The target is a helix-turn-helix domain protein from an unclassified Clostridium.

Target sequence: MHKLENVTTIGERIRFLRQVIHKVTQQELADATGISRGNLSNYEKDRFKPASDAILAIANYFNVSTDWLLTGKESLNSKTNIYNPHNNSMVLSNREIELINLFRKLKNDDKLKIEGMLELKLSEYDTLKK

Starting minibinder sequence: SEEIRQVRARKNALPDIYWAALRKIEKVPDPELRERMQQELESLMQTMYGTLSAILQALQEAEANS

Backbone model:
Amino acid sequence: MHKLENVTTIGERIRFLRQVIHKVTQQELADATGISRGNLSNYEKDRFKPASDAILAIANYFNVSTDWLLTGKESLNSKTNIYNPHNNSMVLSNREIELINLFRKLKNDDKLKIEGMLELKLSEYDTLKK
Amino acid sequence: SEEIRQVRARKNALPDIYWAALRKIEKVPDPELRERMQQELESLMQTMYGTLSAILQALQEAEANS
């Protein structure tokens, strides 16, 4: 039987974002979110589940969705039915151009590592989903 | 839209990958090797997360504008 639940917890996702990705201390995150450092420590250890306001503050600080922070899965229904109707296709936004420029600035060794890591991870996902 | 879903799924799986790998690294008996493997794992996660996040946002903005 295949597991449908995420294997990480809310606390593990918070610690990943804080310690690994953004490299901020618990006190720095506390100062930025208005959550006490003690509560953040307890959240990261899964001793208490954060209330909705704490989830929102943490998700906003890290620029991640609350759905993903809570469940480990991104909601497919993330937007309203409203979108910018544009008859002309947009090839690249300024953001996309900046992304491409950032990738081009990477050393060749780092580019190869990123490409290889993505390919390896995609292969692992296919194996795990089976 | 399929590209967005695949990039999002890969980004969202990074914590799962990190913790699964860290649990294996924590069983490595040599403390110096263990620390090096942890540092390399963190560097990999930072690179993958940053790149996937930027790609995802660019794709989402392009689709919203089309």

Every structure and every statement about binding here comes from prediction, not measurement.

The first mutant, A54W/Q57D, changes two residues of the binder's second helix that make no steady contact with the target. Predicted recognition of the target equals that of the parent, the best design so far. The pose shifts, but neither new side chain finds a lasting partner, which probably explains the indifference. The parent is kept.

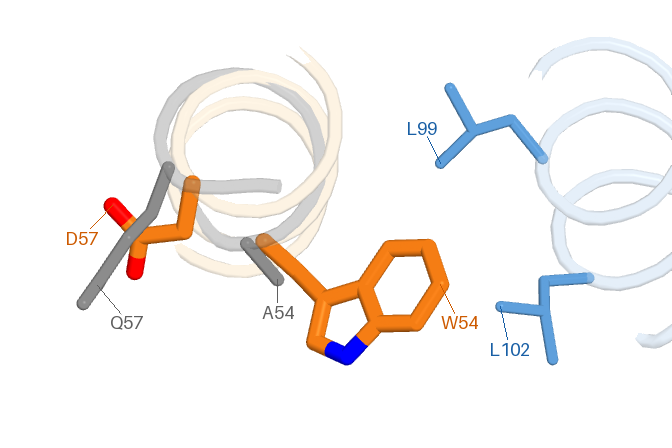
A54W/Q57D near target Leu99 and Leu102, with old side chains gray, new ones orange and target residues blue. These views use one predicted model apiece and draw its polar contacts as dashes; the discussion ignores those that don't recur across predictions.

A58H/N65V alters two more second-helix positions that have no stable hold on the target. Scoring places it level with the parent, which stays. His58 and Val65 also remain unengaged, despite a shift in pose.

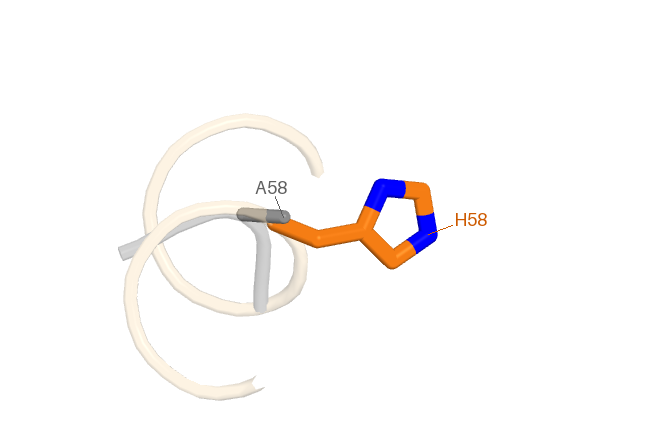
A58H, with no target residue near enough to draw.

R10W/L14Q/W19N/Q46W involves both helices. In the first, Arg10 has no steady partner, Leu14 rests on target Phe16, and Trp19 lies against target Thr8, Glu12 and Arg15 while hydrogen-bonding to the Glu12 backbone. In the second, Gln46 hydrogen-bonds to the backbone of target Val20. With these substitutions included, the binder is expected to underperform the parent by far, and they are discarded. No reliable pose emerges. Trading Leu14 and Trp19 for polar amides plausibly removes nonpolar packing, and Trp46 may fit poorly, but the blame cannot be divided.

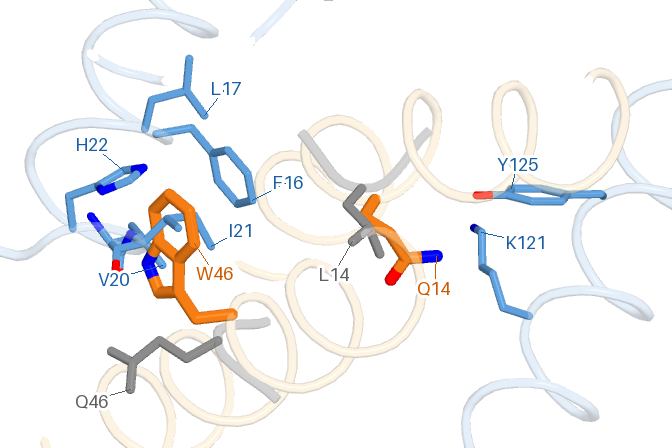
Q46W and L14Q laid onto the parent's pose, among target residues including Phe16, Leu17, Val20 and Ile21.

In R5L/M48Y/Q57D/N65L, only the binder's Met48 starts with even a slight contact, grazing target Leu118. According to the prediction, the mutant is no better or worse at holding the target. The pose differs, and none of the new residues engages steadily, so the Met48 contact seems dispensable. The parent remains.

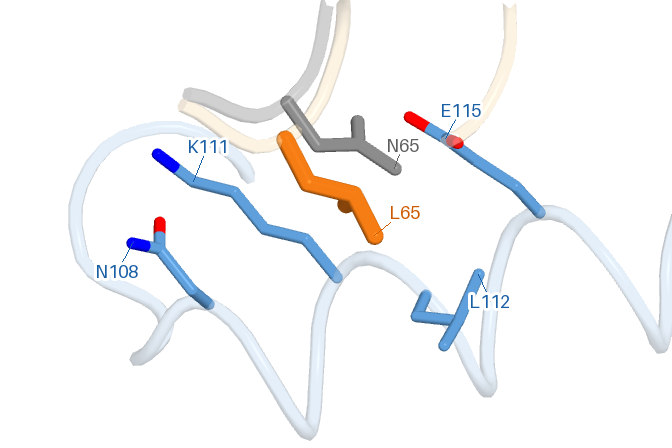
N65L near target Asn108, Lys111, Leu112 and Glu115.

N12D/I55L replaces first-helix Asn12, which packs against target Trp68 and shares a backbone hydrogen bond with it, and second-helix Ile55, which lacks a partner. In terms of predicted binding, this is neither a gain nor a loss, and it is not adopted. Asp12 still lies on Trp68, but its hydrogen bond now goes to the backbone of target Glu74, while Leu55 meets target Ile100. Repulsion between the neighboring Asp12 and Glu74 carboxylates may offset any benefit.

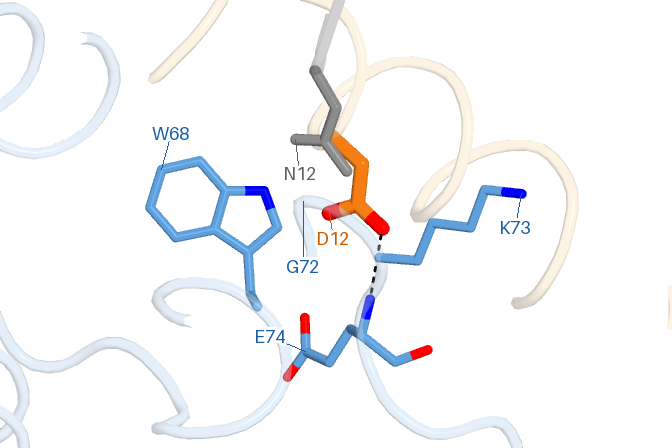
N12D beside target Trp68, Gly72, Lys73 and Glu74.

N12D/W19Y/S53T/Q60R changes the binder's Asn12, on target Trp68, and Trp19, on target Thr8, Glu12 and Arg15, along with the unengaged Ser53 and Gln60. The substitutions render the binder more potent in the prediction, and this mutant becomes the parent. Tyr19 packs on Thr8 and Glu12, keeps the hydrogen bond to the Glu12 backbone and adds one to Arg15. Asp12 bonds to both Trp68 and the backbone of target Glu74, and touches target Lys73. Thr53 and Arg60 stay free, but in the shifted pose binder Arg10 forms a salt bridge with target Glu96. Since N12D brought no gain earlier, the smaller ring at position 19 is a plausible contributor, though its effect is not isolated.

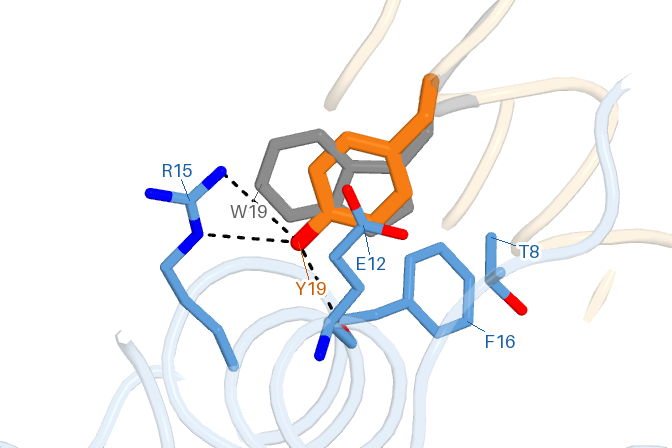
W19Y beside target Thr8, Glu12, Arg15 and Phe16.

R8Q/R10L/Y19F/M48L removes the binder's Arg8 and Arg10, which form salt bridges with target Glu74 and Glu96 respectively. It also strips the hydroxyl from the hydrogen-bonded Tyr19 and replaces the now unengaged Met48. Modelled recognition of the target matches that of the parent, which is retained. In a different pose, Gln8 lies against target Glu74 and Leu76, neither leucine makes steady contact, and Phe19 packs on target Thr8 and Glu12 without hydrogen bonds. Ring packing may therefore matter more than these polar links, which on a protein surface must compete with water.

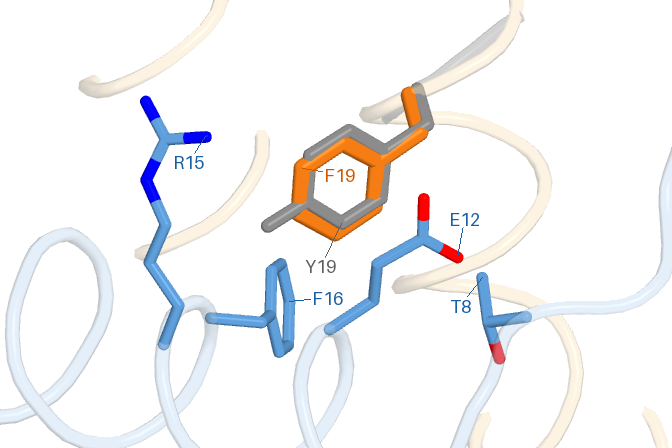
Y19F beside target Thr8, Glu12, Arg15 and Phe16.

Q46R/Q57A exchanges the binder's Gln46, hydrogen-bonded to the backbone of target Val20, and the free Gln57. Its computed score is on a par with the parent's, so neither substitution is kept. The pose changes, and Arg46 preserves the bond while laying its long side chain against target Val20, Ile21 and Lys23. Ala57 finds no partner. The extra packing may be balanced by the cost of bringing a positive charge near Lys23.

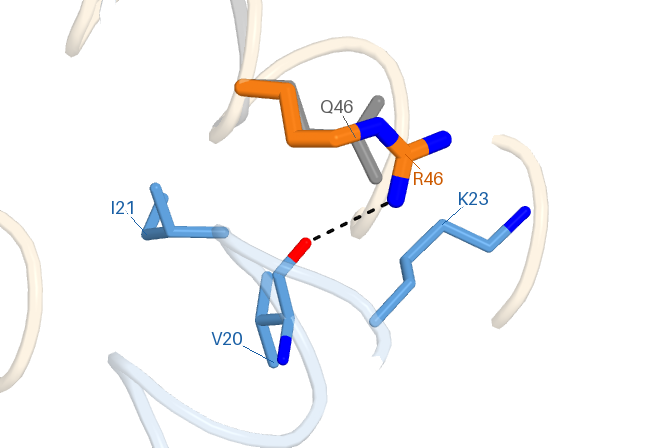
Q46R beside target Val20, Ile21 and Lys23.

P15D/L59Y replaces first-helix Pro15, which nestles against target Arg13, Phe16 and Trp68, and second-helix Leu59, which makes no steady contact. As long as this pair is present, the binder is predicted to fall far short of the parent, so it is dropped. The complex has no dependable pose. Asp15 is the likelier cause, because a carboxylate pressed against aromatic rings gives up its hydration with little in return, although Tyr59 could also disturb the binder's fold.

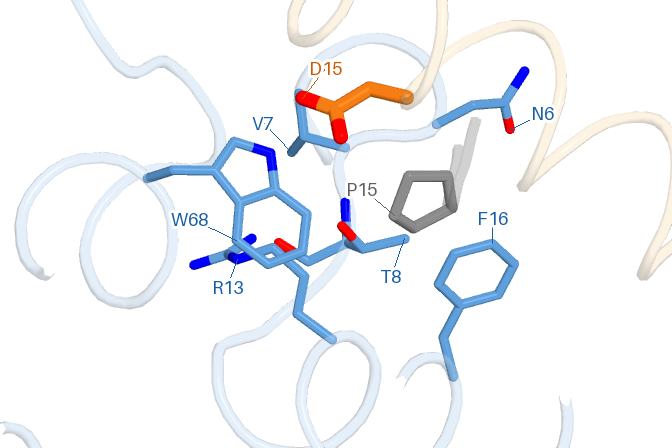
P15D laid onto the parent's pose, near target Thr8, Arg13, Phe16 and Trp68.

R8Q/I17A/Q46R alters Arg8, paired with target Glu74, Gln46, bonded to the target's Val20 backbone, and Ile17, a first-helix residue without steady target contact. The prediction has this mutant holding the target better, and it becomes the parent. In a new pose, Gln8 touches Glu74 without a salt bridge, Arg46 keeps the backbone bond and again lies along target Val20, Ile21 and Lys23, and Ala17 is unengaged. R8Q and Q46R each appeared in an earlier mutant with no net effect, so these contacts do not readily explain the gain. The combination, or an indirect effect of the smaller residue 17, may be responsible.

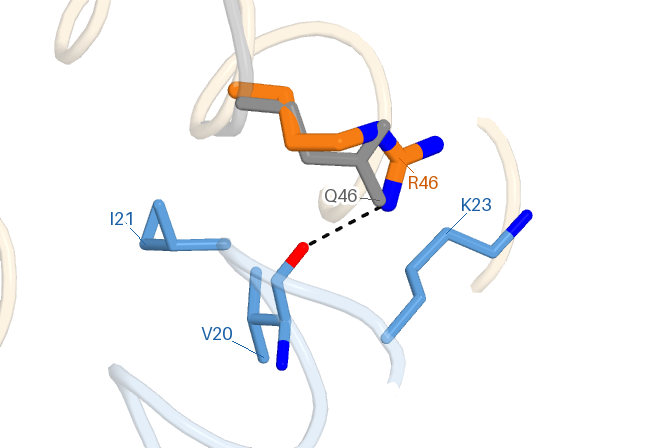
Q46R against target Val20, Ile21 and Lys23.

A20P/L52Y changes one residue in each binder helix, neither in steady contact with the target. For predicted binding, it is an improvement over the parent, and both substitutions are carried forward. Pro20 only brushes target Asn6, and Tyr52 only brushes target Glu119. The pose shifts, however, and binder Asp12 regains its backbone hydrogen bond to target Trp68. Proline can bend a helix, so the benefit may lie in how the existing interface is seated.

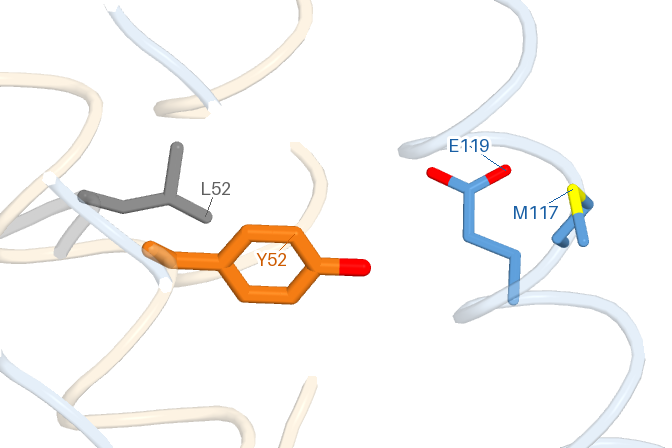
L52Y near target Met117 and Glu119.

L14I/V28L/L56V/A58L replaces the binder's Leu14, which rests on target Phe16, and three residues without lasting target contacts: Val28 in the loop, and Leu56 and Ala58 in the second helix. It renders the binder less potent in the model, and the parent stands. Ile14 still packs on Phe16 and the others remain unengaged, but the pose shifts and binder Asp16 loses its packing on target Asn6. Isoleucine and valine branch close to the backbone and suit helices less well than leucine, which could contribute, though no single cause is evident.

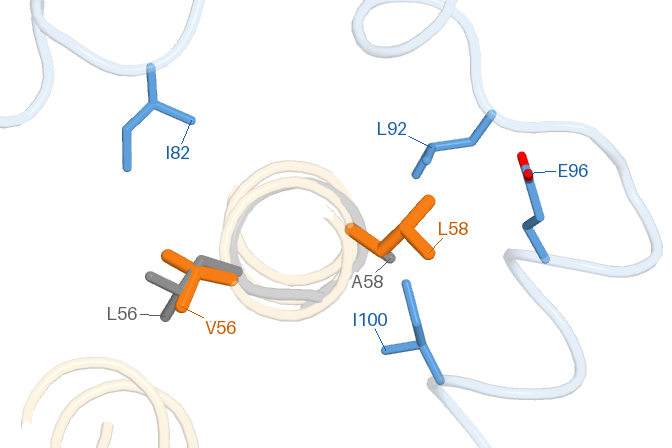
A58L and L56V near target Ile82, Leu92, Glu96 and Ile100.

L14V/P15T/P20S changes binder Leu14, on target Phe16, Pro15, on target Arg13, Phe16 and Trp68, and Pro20, lightly touching target Asn6. Predicted recognition is poorer than in the parent, and the mutant is set aside. In a different pose, the shorter Val14 hardly reaches Phe16. Thr15 contacts target Thr8, Arg13 and Phe16 but not Trp68, and Ser20 has no partner. Thinner coverage of the target's aromatic rings is a likely reason, and would also fit the earlier result with Asp15.

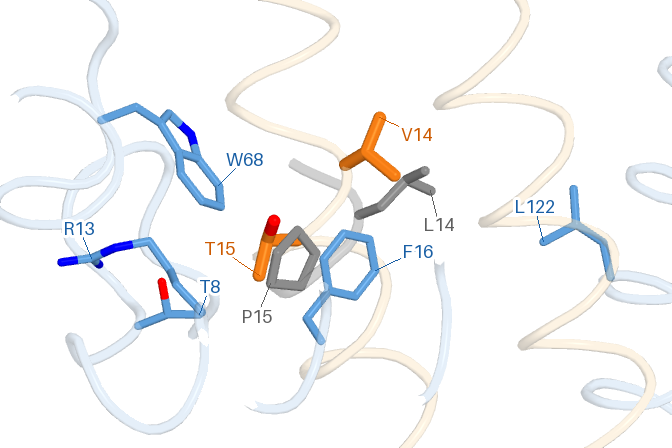
P15T and L14V near target Thr8, Arg13, Phe16, Trp68 and Leu122.

V7Q/R10S alters first-helix Val7, which grazes target Glu115, and Arg10, whose salt bridge is now with target Glu119. Scoring sets it alongside the parent, which is kept. Gln7 just reaches target Arg104, and Ser10 is unengaged. As the pose shifts, binder Leu44 gains packing on target Leu118, while binder Asp16 loses its packing on target Asn6. As with R10L, the salt bridge appears expendable.

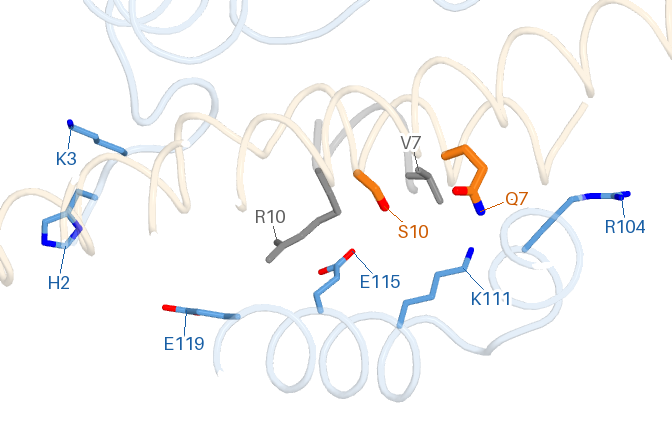
R10S and V7Q near target Arg104, Lys111, Glu115 and Glu119.

Y18W/T53D replaces first-helix Tyr18, which packs against target Phe16 and Val20, and second-helix Thr53, which has no steady partner. With this pair included, the binder is expected to trail the parent by a wide margin, and it is not taken further. No trustworthy pose is found. The larger indole may not fit where tyrosine did, but Asp53, with its charge and low helix propensity, may share the responsibility.

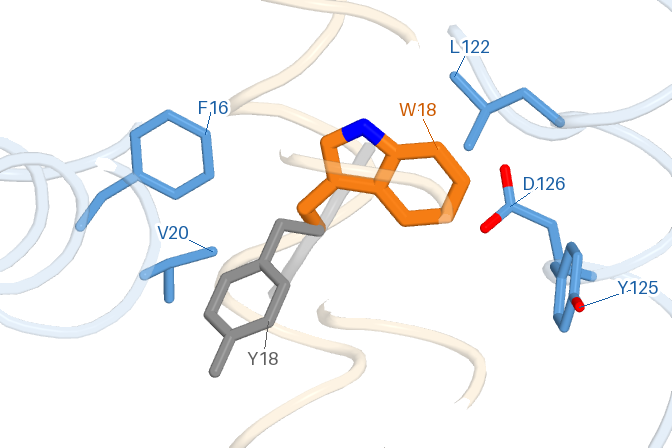
Y18W laid onto the parent's pose, near target Phe16, Val20, Leu122, Tyr125 and Asp126.

E3T/M45W/A58W changes second-helix Met45, which also lies on target Phe16 and Val20, together with the unengaged Glu3 and Ala58. According to the prediction, the binder becomes worse at holding the target, so the parent stays. In a different pose, Trp45 retains Phe16 but loses Val20, while Thr3 and Trp58 make no steady contact. A rigid ring probably follows this surface less well than flexible methionine, although the other substitutions may contribute.

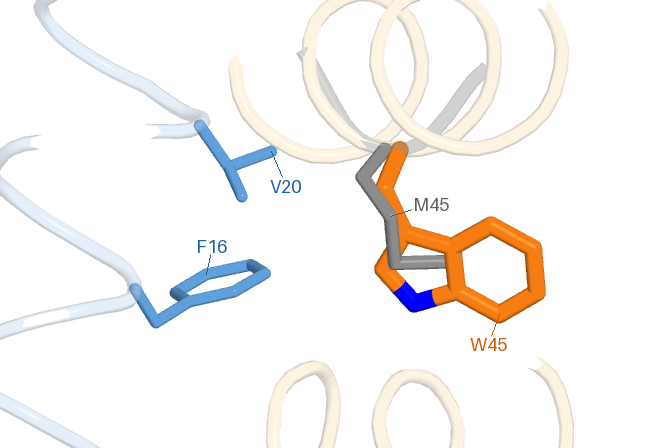
M45W beside target Phe16 and Val20.

The best design overall is the parent established by A20P/L52Y, which carries R8Q/N12D/I17A/W19Y/A20P/Q46R/L52Y/S53T/Q60R. It is predicted to bind far better than the starting design, with a confidently modelled interface.

Final sequence: SEEIRQVQARKDALPDAYYPALRKIEKVPDPELRERMQQELESLMRTMYGTYTAILQALREAEANS

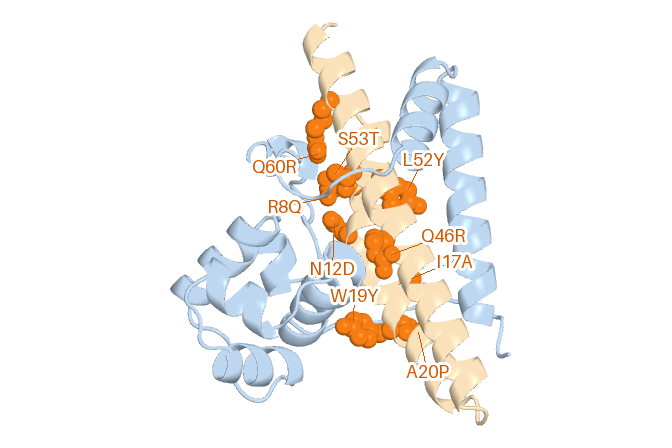
The final complex, with the target pale blue, the binder pale orange and side chains that differ from the start as orange spheres.

The predictions favor a binder that closely covers the target's helical patch of Phe16, Leu17, Val20 and Ile21, together with nearby Trp68. Binder Leu14, Pro15, Tyr18, Met45 and Tyr49 provide this cover: leucine and compact proline on Phe16, with the proline also reaching Trp68, tyrosine and flexible methionine across Phe16 and Val20, and another tyrosine, never varied, on Leu17 and Ile21. Position 19 suits an aromatic ring against target Thr8 and Glu12, with tyrosine retained and phenylalanine tolerated.

Around the rim, the favored design uses polar side chains: Asp12 by target Trp68 and Glu74, Asp16 bonded to target Thr8, Glu42 bonded to target Gln19, and Arg46 reaching the target's Val20 backbone. Salt bridges from binder positions 8 and 10 appear optional, and Pro20 and Tyr52 are worth retaining as a pair. Although each was tested only alongside other substitutions, the choices to avoid are polar or beta-branched residues at 14, aspartate or threonine at 15, asparagine at 19, and tryptophan at 18, 45 or 46.